# Mutations in a minibinder against a Chromatiaceae peptidase-domain protein

The starting design was a 91-residue minibinder that set a short strand and several helices against its target, a peptidase S24/S26A/S26B/S26C domain-containing protein from Chromatiaceae. All structures and outcomes described here were computed, and none was measured experimentally.

Target sequence: MKLHHQQAVLGPDGCLAAALDDGEQVVLRVTGDCMTPDLQDRAKVRVARSRLFVPGDVVAFYSVHQHRLMMHRFLGYVRSHGQWKLMTMADRGVRPDPLVAWPGVLGRVVAQSDRAYQVAPGKRLLAVGRYIVFCSRLLARHR

Starting design: MKKTKEIDIDEVNEILSLINKILNNPEGLEERFEIFYEKLSKQPGNIQAWLFYIFFQRVRKEIERGDPKRAKIIEKALTKMYYRLIKKRKQ

A model of the two together, with the target as the first chain:
Amino acid sequence: MKLHHQQAVLGPDGCLAAALDDGEQVVLRVTGDCMTPDLQDRAKVRVARSRLFVPGDVVAFYSVHQHRLMMHRFLGYVRSHGQWKLMTMADRGVRPDPLVAWPGVLGRVVAQSDRAYQVAPGKRLLAVGRYIVFCSRLLARHR
Amino acid sequence: MKKTKEIDIDEVNEILSLINKILNNPEGLEERFEIFYEKLSKQPGNIQAWLFYIFFQRVRKEIERGDPKRAKIIEKALTKMYYRLIKKRKQ
């Protein structure tokens, strides 16, 4: 067997880190009610690669703590252990998820049921508010 | 027209659960890799690449420091499996 592409294939910083290229999209069927009513259980959502998230976007990501693909609301970026990570939270949740490292990010929800997914301004404002509250709590713990 | 592949999130999560079982249980490794390959081969190429990336990351972060020989065995198996998938897709 010839391992011609082993370095590009196996590196965490190589070709595999770009699981979705800029033009590629995946349709996922939502499971559960954690993002209801905005994302309905069993609804089809289209996910596209994104290099930048804005508070209120919905991120599809791998949860290292639950070992599952999840889709939650993006609140903001947090610097942790020398890396920028994503703070996410289920719409129906009471606290943020464990911080999401970039390699675990699949993409951003861009459509639901064949319609472009538009984030209501209220959802974006709520995400910003939650981000501020939870970042303030993080700072209080490090006093 | 962009190619759009529909996948079931439950199927992806089943594969992620199998990754967890492989990493947490040293027994039955060959059998579990064949089951993993069967399920993975049904997924679109971009999801396959993403799942391989997750698997490699978990081996490096969770296994390599405590059991570097086991980590190498798993990484070699994954490398063979990736090239097996690439050859299959080109045919």

Binder K5 and I7 formed backbone hydrogen bonds with target V27, while binder E6 made salt bridges with target R29 and K44. Along helix 1, binder I9, V12 and L16 converged on target L69. In helix 3, binder W50 lay against target Y62, L69, G104 and L106, and helix 4 reached target L16 through binder Y82. Each new design was made from the best so far, the working design, and compared with it.

## 1. I9→M + N25→S

With I9→M + N25→S, the binder was predicted to bind much more tightly. Binder I9 had touched only target L69, whereas methionine also reached L28, R29, V30, M70 and M71 and formed a backbone hydrogen bond with R29. Its long, flexible side chain probably suited this largely nonpolar patch. Binder position 25 had no stable contact either way, though neither mutation was tested alone. Both were carried forward.

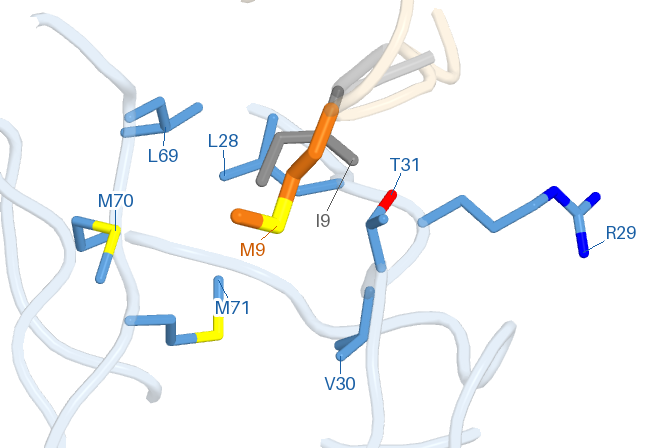
I9→M beside target L28, V30, L69 and M71, with the old side chain gray, the new one orange and target residues blue. These views use one predicted model apiece and draw its polar contacts as dashes; only those that persist from model to model count as bonds in the text.

## 2. R60→Q + Y82→W

R60→Q + Y82→W left the modelled interaction about the same and was not kept. Glutamine gave up a salt bridge with target D13. Tryptophan retained target C15 but lost tyrosine's contacts with L10, G11 and P12, suggesting that these contributed little or were compensated elsewhere.

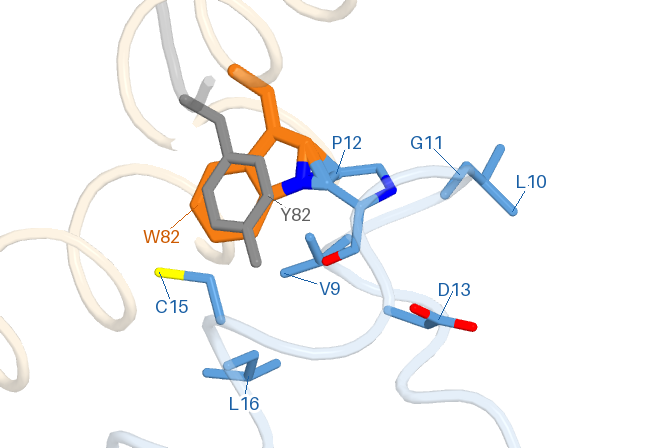
Y82→W with target L10, G11, P12 and C15.

## 3. Y53→T + Y83→E

After Y53→T + Y83→E, the modelled interface improved, and both mutations entered the working design. Threonine kept target P103 but released L16, while glutamate lost a marginal contact with target L10. The binder shifted, so that its G45 and N46 backbones hydrogen-bonded to target D22 and its A49 met target A17. Removing aromatic bulk may have allowed this reseating.

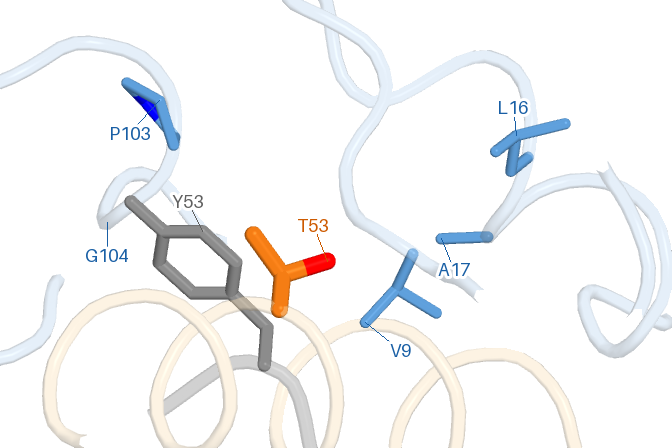
Y53→T with target L16, A17 and P103.

## 4. K5→I + D10→A

K5→I + D10→A was expected neither to help nor to hurt, and the working design stood. Binder position 5 lost its backbone hydrogen bond to target V27, and alanine could not reproduce aspartate's hydrogen bond to target T31. Neither bond appeared essential.

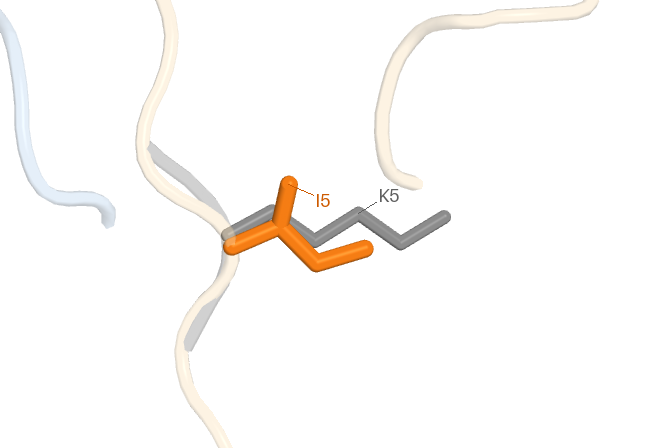
K5→I, with no target residue near enough to be drawn.

## 5. P44→L + F52→G

The modelled interaction became much weaker with P44→L + F52→G, and the pair was dropped. Binder F52 had rested on target L20, whereas glycine only grazed target L16. Leucine lost proline's faint contact with target D22. The binder moved, and its T4 and K5 lost contacts with target V27. Lost nonpolar packing and glycine's tendency to loosen helices were plausible causes, as was the removal of a rigid loop proline.

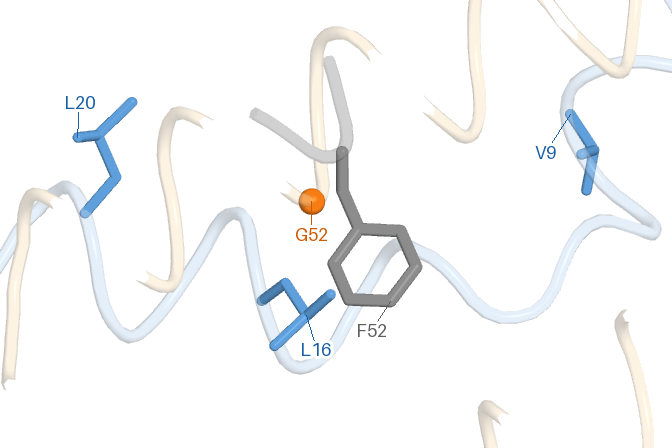
F52→G with target V9, L16 and L20.

## 6. I7→L + V12→L

I7→L + V12→L made no clear difference to predicted binding and was not adopted. Binder L7 preserved the packing against target V26 and L28 and the backbone bonds to V27 and R29, and binder L12 still met target L69. These conservative exchanges seemed tolerated despite a few lost contacts elsewhere.

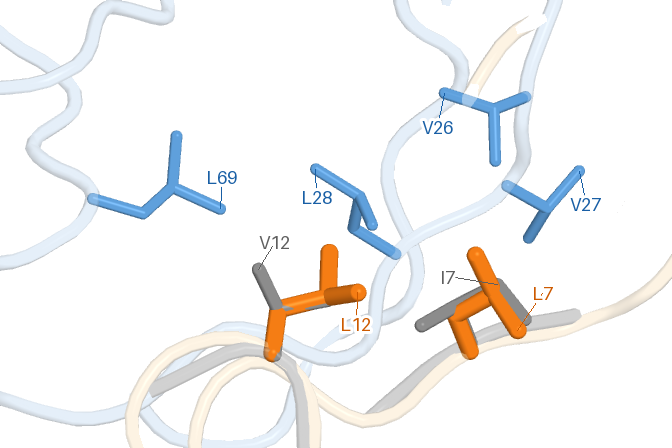
I7→L + V12→L with target V26, V27, L28 and L69.

## 7. L16→Y + W50→Y

L16→Y + W50→Y was expected to hurt greatly and was rejected. The binder could not be placed reliably, so its new contacts were unknown. Previously, binder L16 and W50 had both covered target Y62 and L69, and W50 had hydrogen-bonded to the target G104 backbone. Tyrosine may have been too bulky at position 16, too small at position 50, or both.

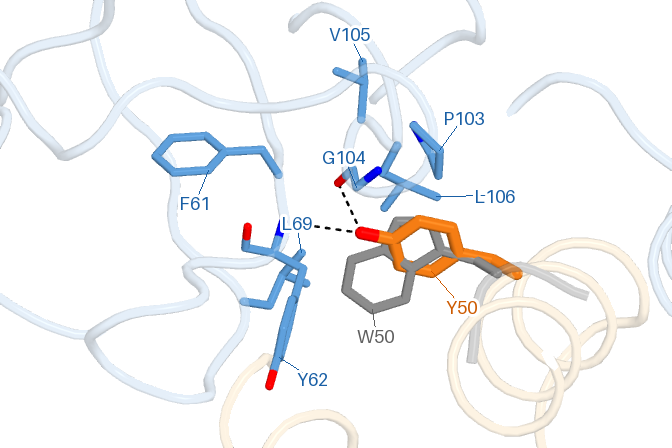
W50→Y with target F61, Y62, L69, G104 and L106.

## 8. G45→A + E83→D

The design carrying G45→A + E83→D was predicted to bind more weakly and was set aside. Alanine touched target D22, but the backbone hydrogen bonds to that residue from binder positions 45 and 46 disappeared. Binder position 83 remained without a stable contact. Even a methyl group may therefore have obstructed the helix's close approach to this target loop.

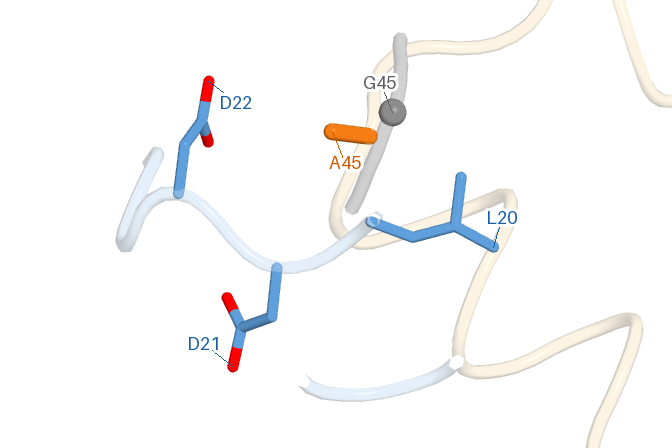
G45→A with target L20, D21 and D22.

## 9. N46→R + A49→L

With N46→R + A49→L, the modelled interface deteriorated, and neither mutation was kept. Binder N46 had hydrogen-bonded to target D22 and Q25. Arginine instead reached target L106 and R49, where like charges probably repelled. Leucine kept target A17 but exchanged D21 for L20, which binder F52 no longer contacted.

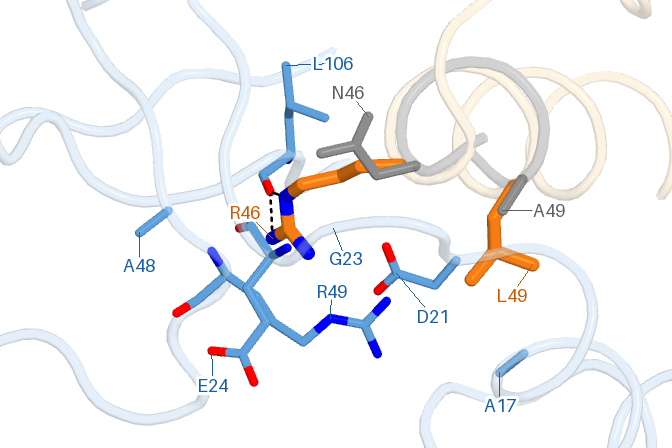
N46→R + A49→L with target A17, D21, R49 and L106.

## 10. N20→D + F56→W

Predicted binding after N20→D + F56→W was essentially unchanged, so the working design remained. Aspartate kept asparagine's contact with target H67 and added a hydrogen bond, but binder R58 lost its own bond to H67, perhaps an even trade. Tryptophan merely brushed target G11, where phenylalanine had made no lasting contact.

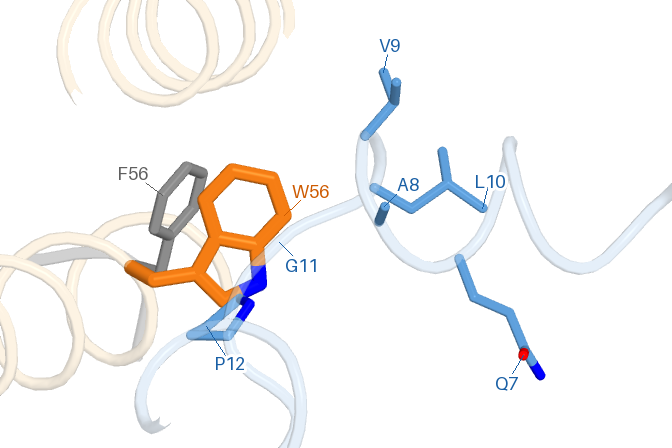
F56→W with target V9, L10, G11 and P12.

## 11. D8→Y + Y82→S

D8→Y + Y82→S gave a design predicted to bind far more weakly, which was discarded. No dependable arrangement of the complex emerged. Binder D8 had lain against target R29, while binder Y82 had covered target L20 and hydrogen-bonded to the target L16 backbone. Losing either the negative charge beside arginine or the aromatic ring could have mattered.

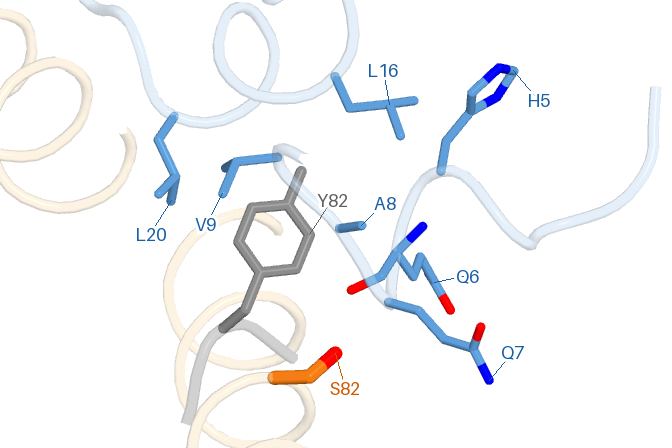
Y82→S laid onto the earlier design's pose, with target V9, L16 and L20.

## 12. A49→M + Y82→M

A49→M + Y82→M was expected to hurt severely and was not retained. The binder's position was again uncertain. Methionine may have crowded the space that binder A49 occupied beside target A17 and D21, and at position 82 it lacked tyrosine's ring and hydroxyl. The two effects could not be separated.

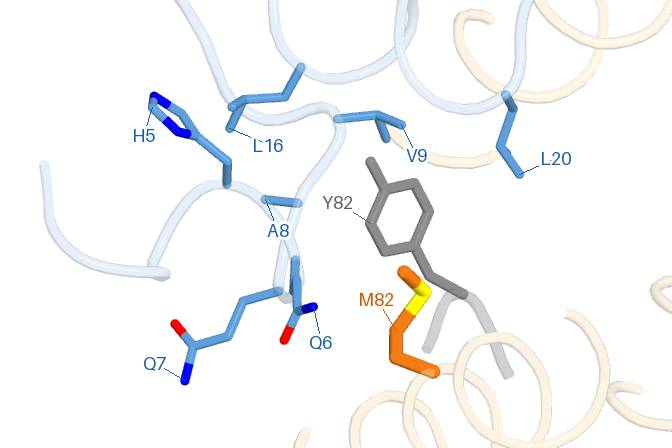
Y82→M superimposed on the earlier design's pose, with target V9, L16 and L20.

## 13. M9→E + R89→F

M9→E + R89→F made the modelled interaction much weaker and was rejected. Glutamate gained a salt bridge with target R68 and a hydrogen bond to the T31 backbone, but of methionine's packing partners it kept only L69. Phenylalanine stayed on target L20 without arginine's hydrogen bond. The new polar contacts apparently could not make up for these losses.

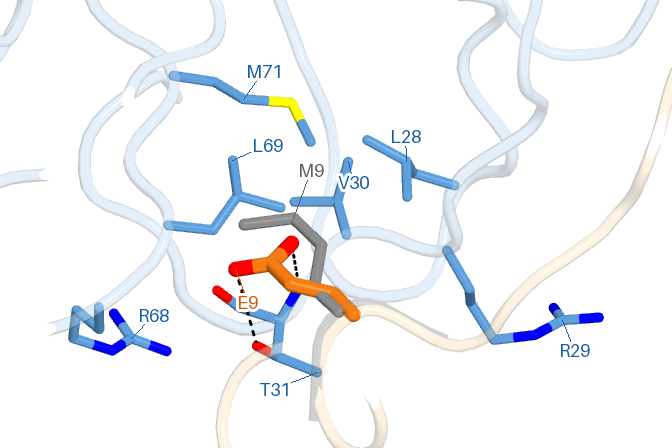
M9→E with target L28, T31, R68, L69 and M71.

## 14. Q48→F + F52→A

Following Q48→F + F52→A, the modelled interface deteriorated sharply, and the pair was dropped. Binder F52 had packed against target L20 and binder Q48 had skimmed it, but neither replacement held a contact. The binder shifted and lost its backbone bonds to target D22. As in design 5, a large side chain at position 52 seemed to help seat helix 3.

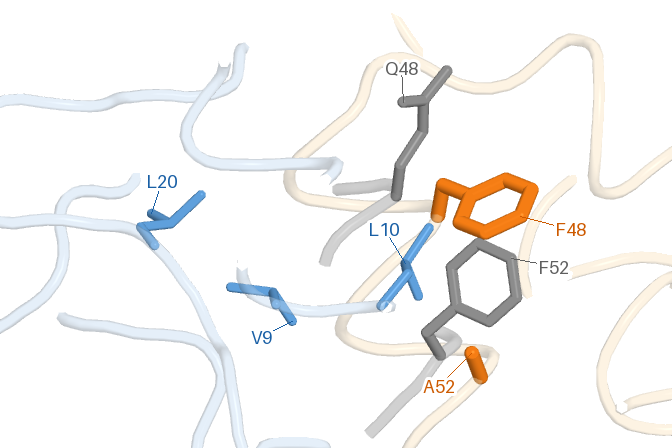
Q48→F + F52→A with target V9, L10 and L20.

## 15. K5→R + R89→N

With K5→R + R89→N, the binder was predicted to bind about as tightly as before, and the working design stood. Arginine at position 5 preserved the backbone bond to target V27. Asparagine at position 89 scarcely reached target L20, suggesting that the original packing and hydrogen bond there were dispensable.

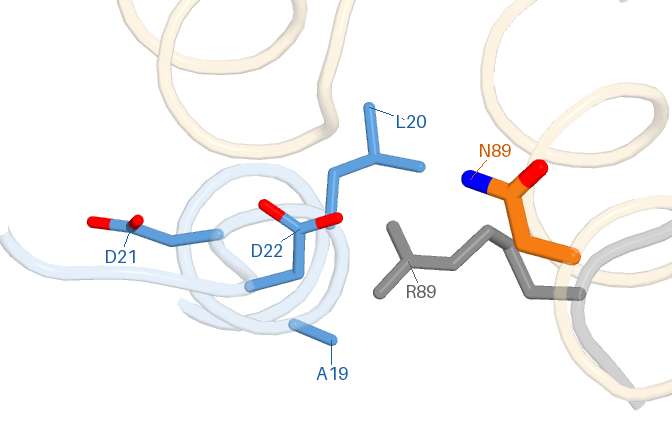
R89→N with target A19, L20, D21 and D22.

## 16. I7→L + R89→L

I7→L + R89→L greatly weakened the modelled interaction and was not kept. Binder L7 retained its backbone bonds but lost target V26, and binder L89 left target L20. The binder moved and lost its bonds to target D22. The contacts did not readily explain so large an effect, since design 6 had tolerated I7→L and design 15 the loss of R89.

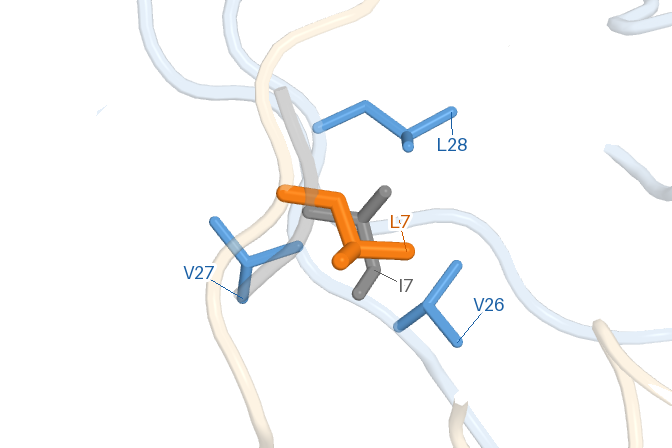
I7→L with target V26, V27 and L28.

## 17. M9→R + Q57→R

M9→R + Q57→R was expected to hurt substantially and was rejected. No reliable placement was found. Binder M9 had nestled among target L28, V30, L69 and M71, and binder Q57 had touched target P103. As in design 13, a charge at position 9 probably suited the nonpolar patch poorly, though the second mutation may have contributed.

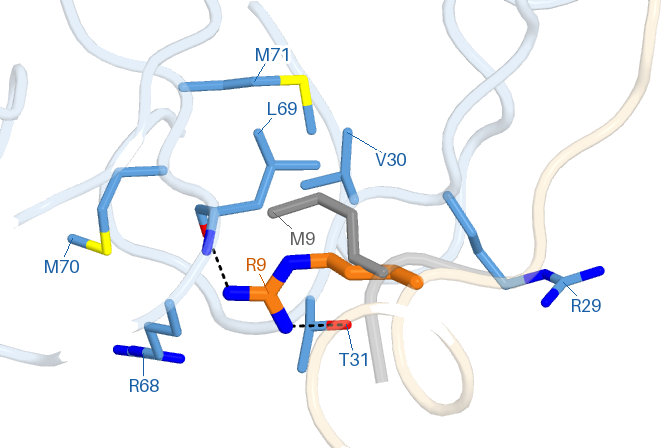
M9→R with target R29, V30, R68, L69 and M71.

## 18. K5→I + I86→M

K5→I + I86→M left predicted binding roughly level and was not adopted. Isoleucine at position 5 again lost the backbone bond to target V27. Methionine kept target L20 while releasing A19, suggesting some latitude at binder position 86.

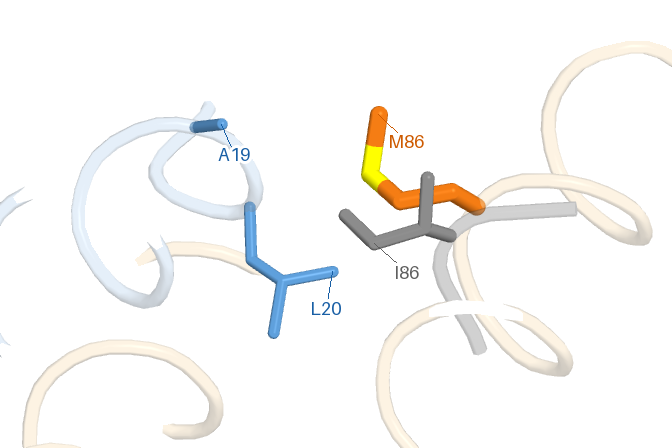
I86→M with target A19 and L20.

## The resulting complex

Design 3 was the best overall. It carried I9→M + N25→S + Y53→T + Y83→E, had a confidently modelled interface, and was predicted to bind much more tightly than the starting design.

Final design: MKKTKEIDMDEVNEILSLINKILNSPEGLEERFEIFYEKLSKQPGNIQAWLFTIFFQRVRKEIERGDPKRAKIIEKALTKMYERLIKKRKQ

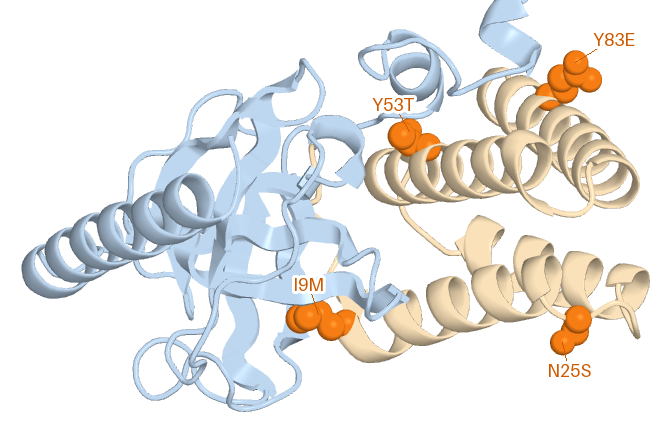
The whole final complex, with the target pale blue, the binder pale orange and side chains that differ from the start as orange spheres.

## What the target wants from a binder

The predictions favored backbone pairing with target V27 and R29, supported by an aliphatic residue at binder position 7 and a long, nonpolar methionine at position 9. Binder L16 and W50 covered target Y62 and L69, while the aromatic binder residues F52 and Y82 covered target L20. Near target A17 to D22, the favored binder residues were compact: G45, N46 and A49. Threonine at binder position 53, together with glutamate at 83, was preferred to two tyrosines.

The predictions argued against charge at binder position 9, added bulk at 45 or 49, arginine at 46, small residues at 52, loss of the ring at 82, and tyrosines at both 16 and 50. Binder positions 5, 10, 20, 56 and 86 tolerated the replacements tried, whereas 89 gave mixed results. Because mutations always came in pairs, each single-position preference remained an inference.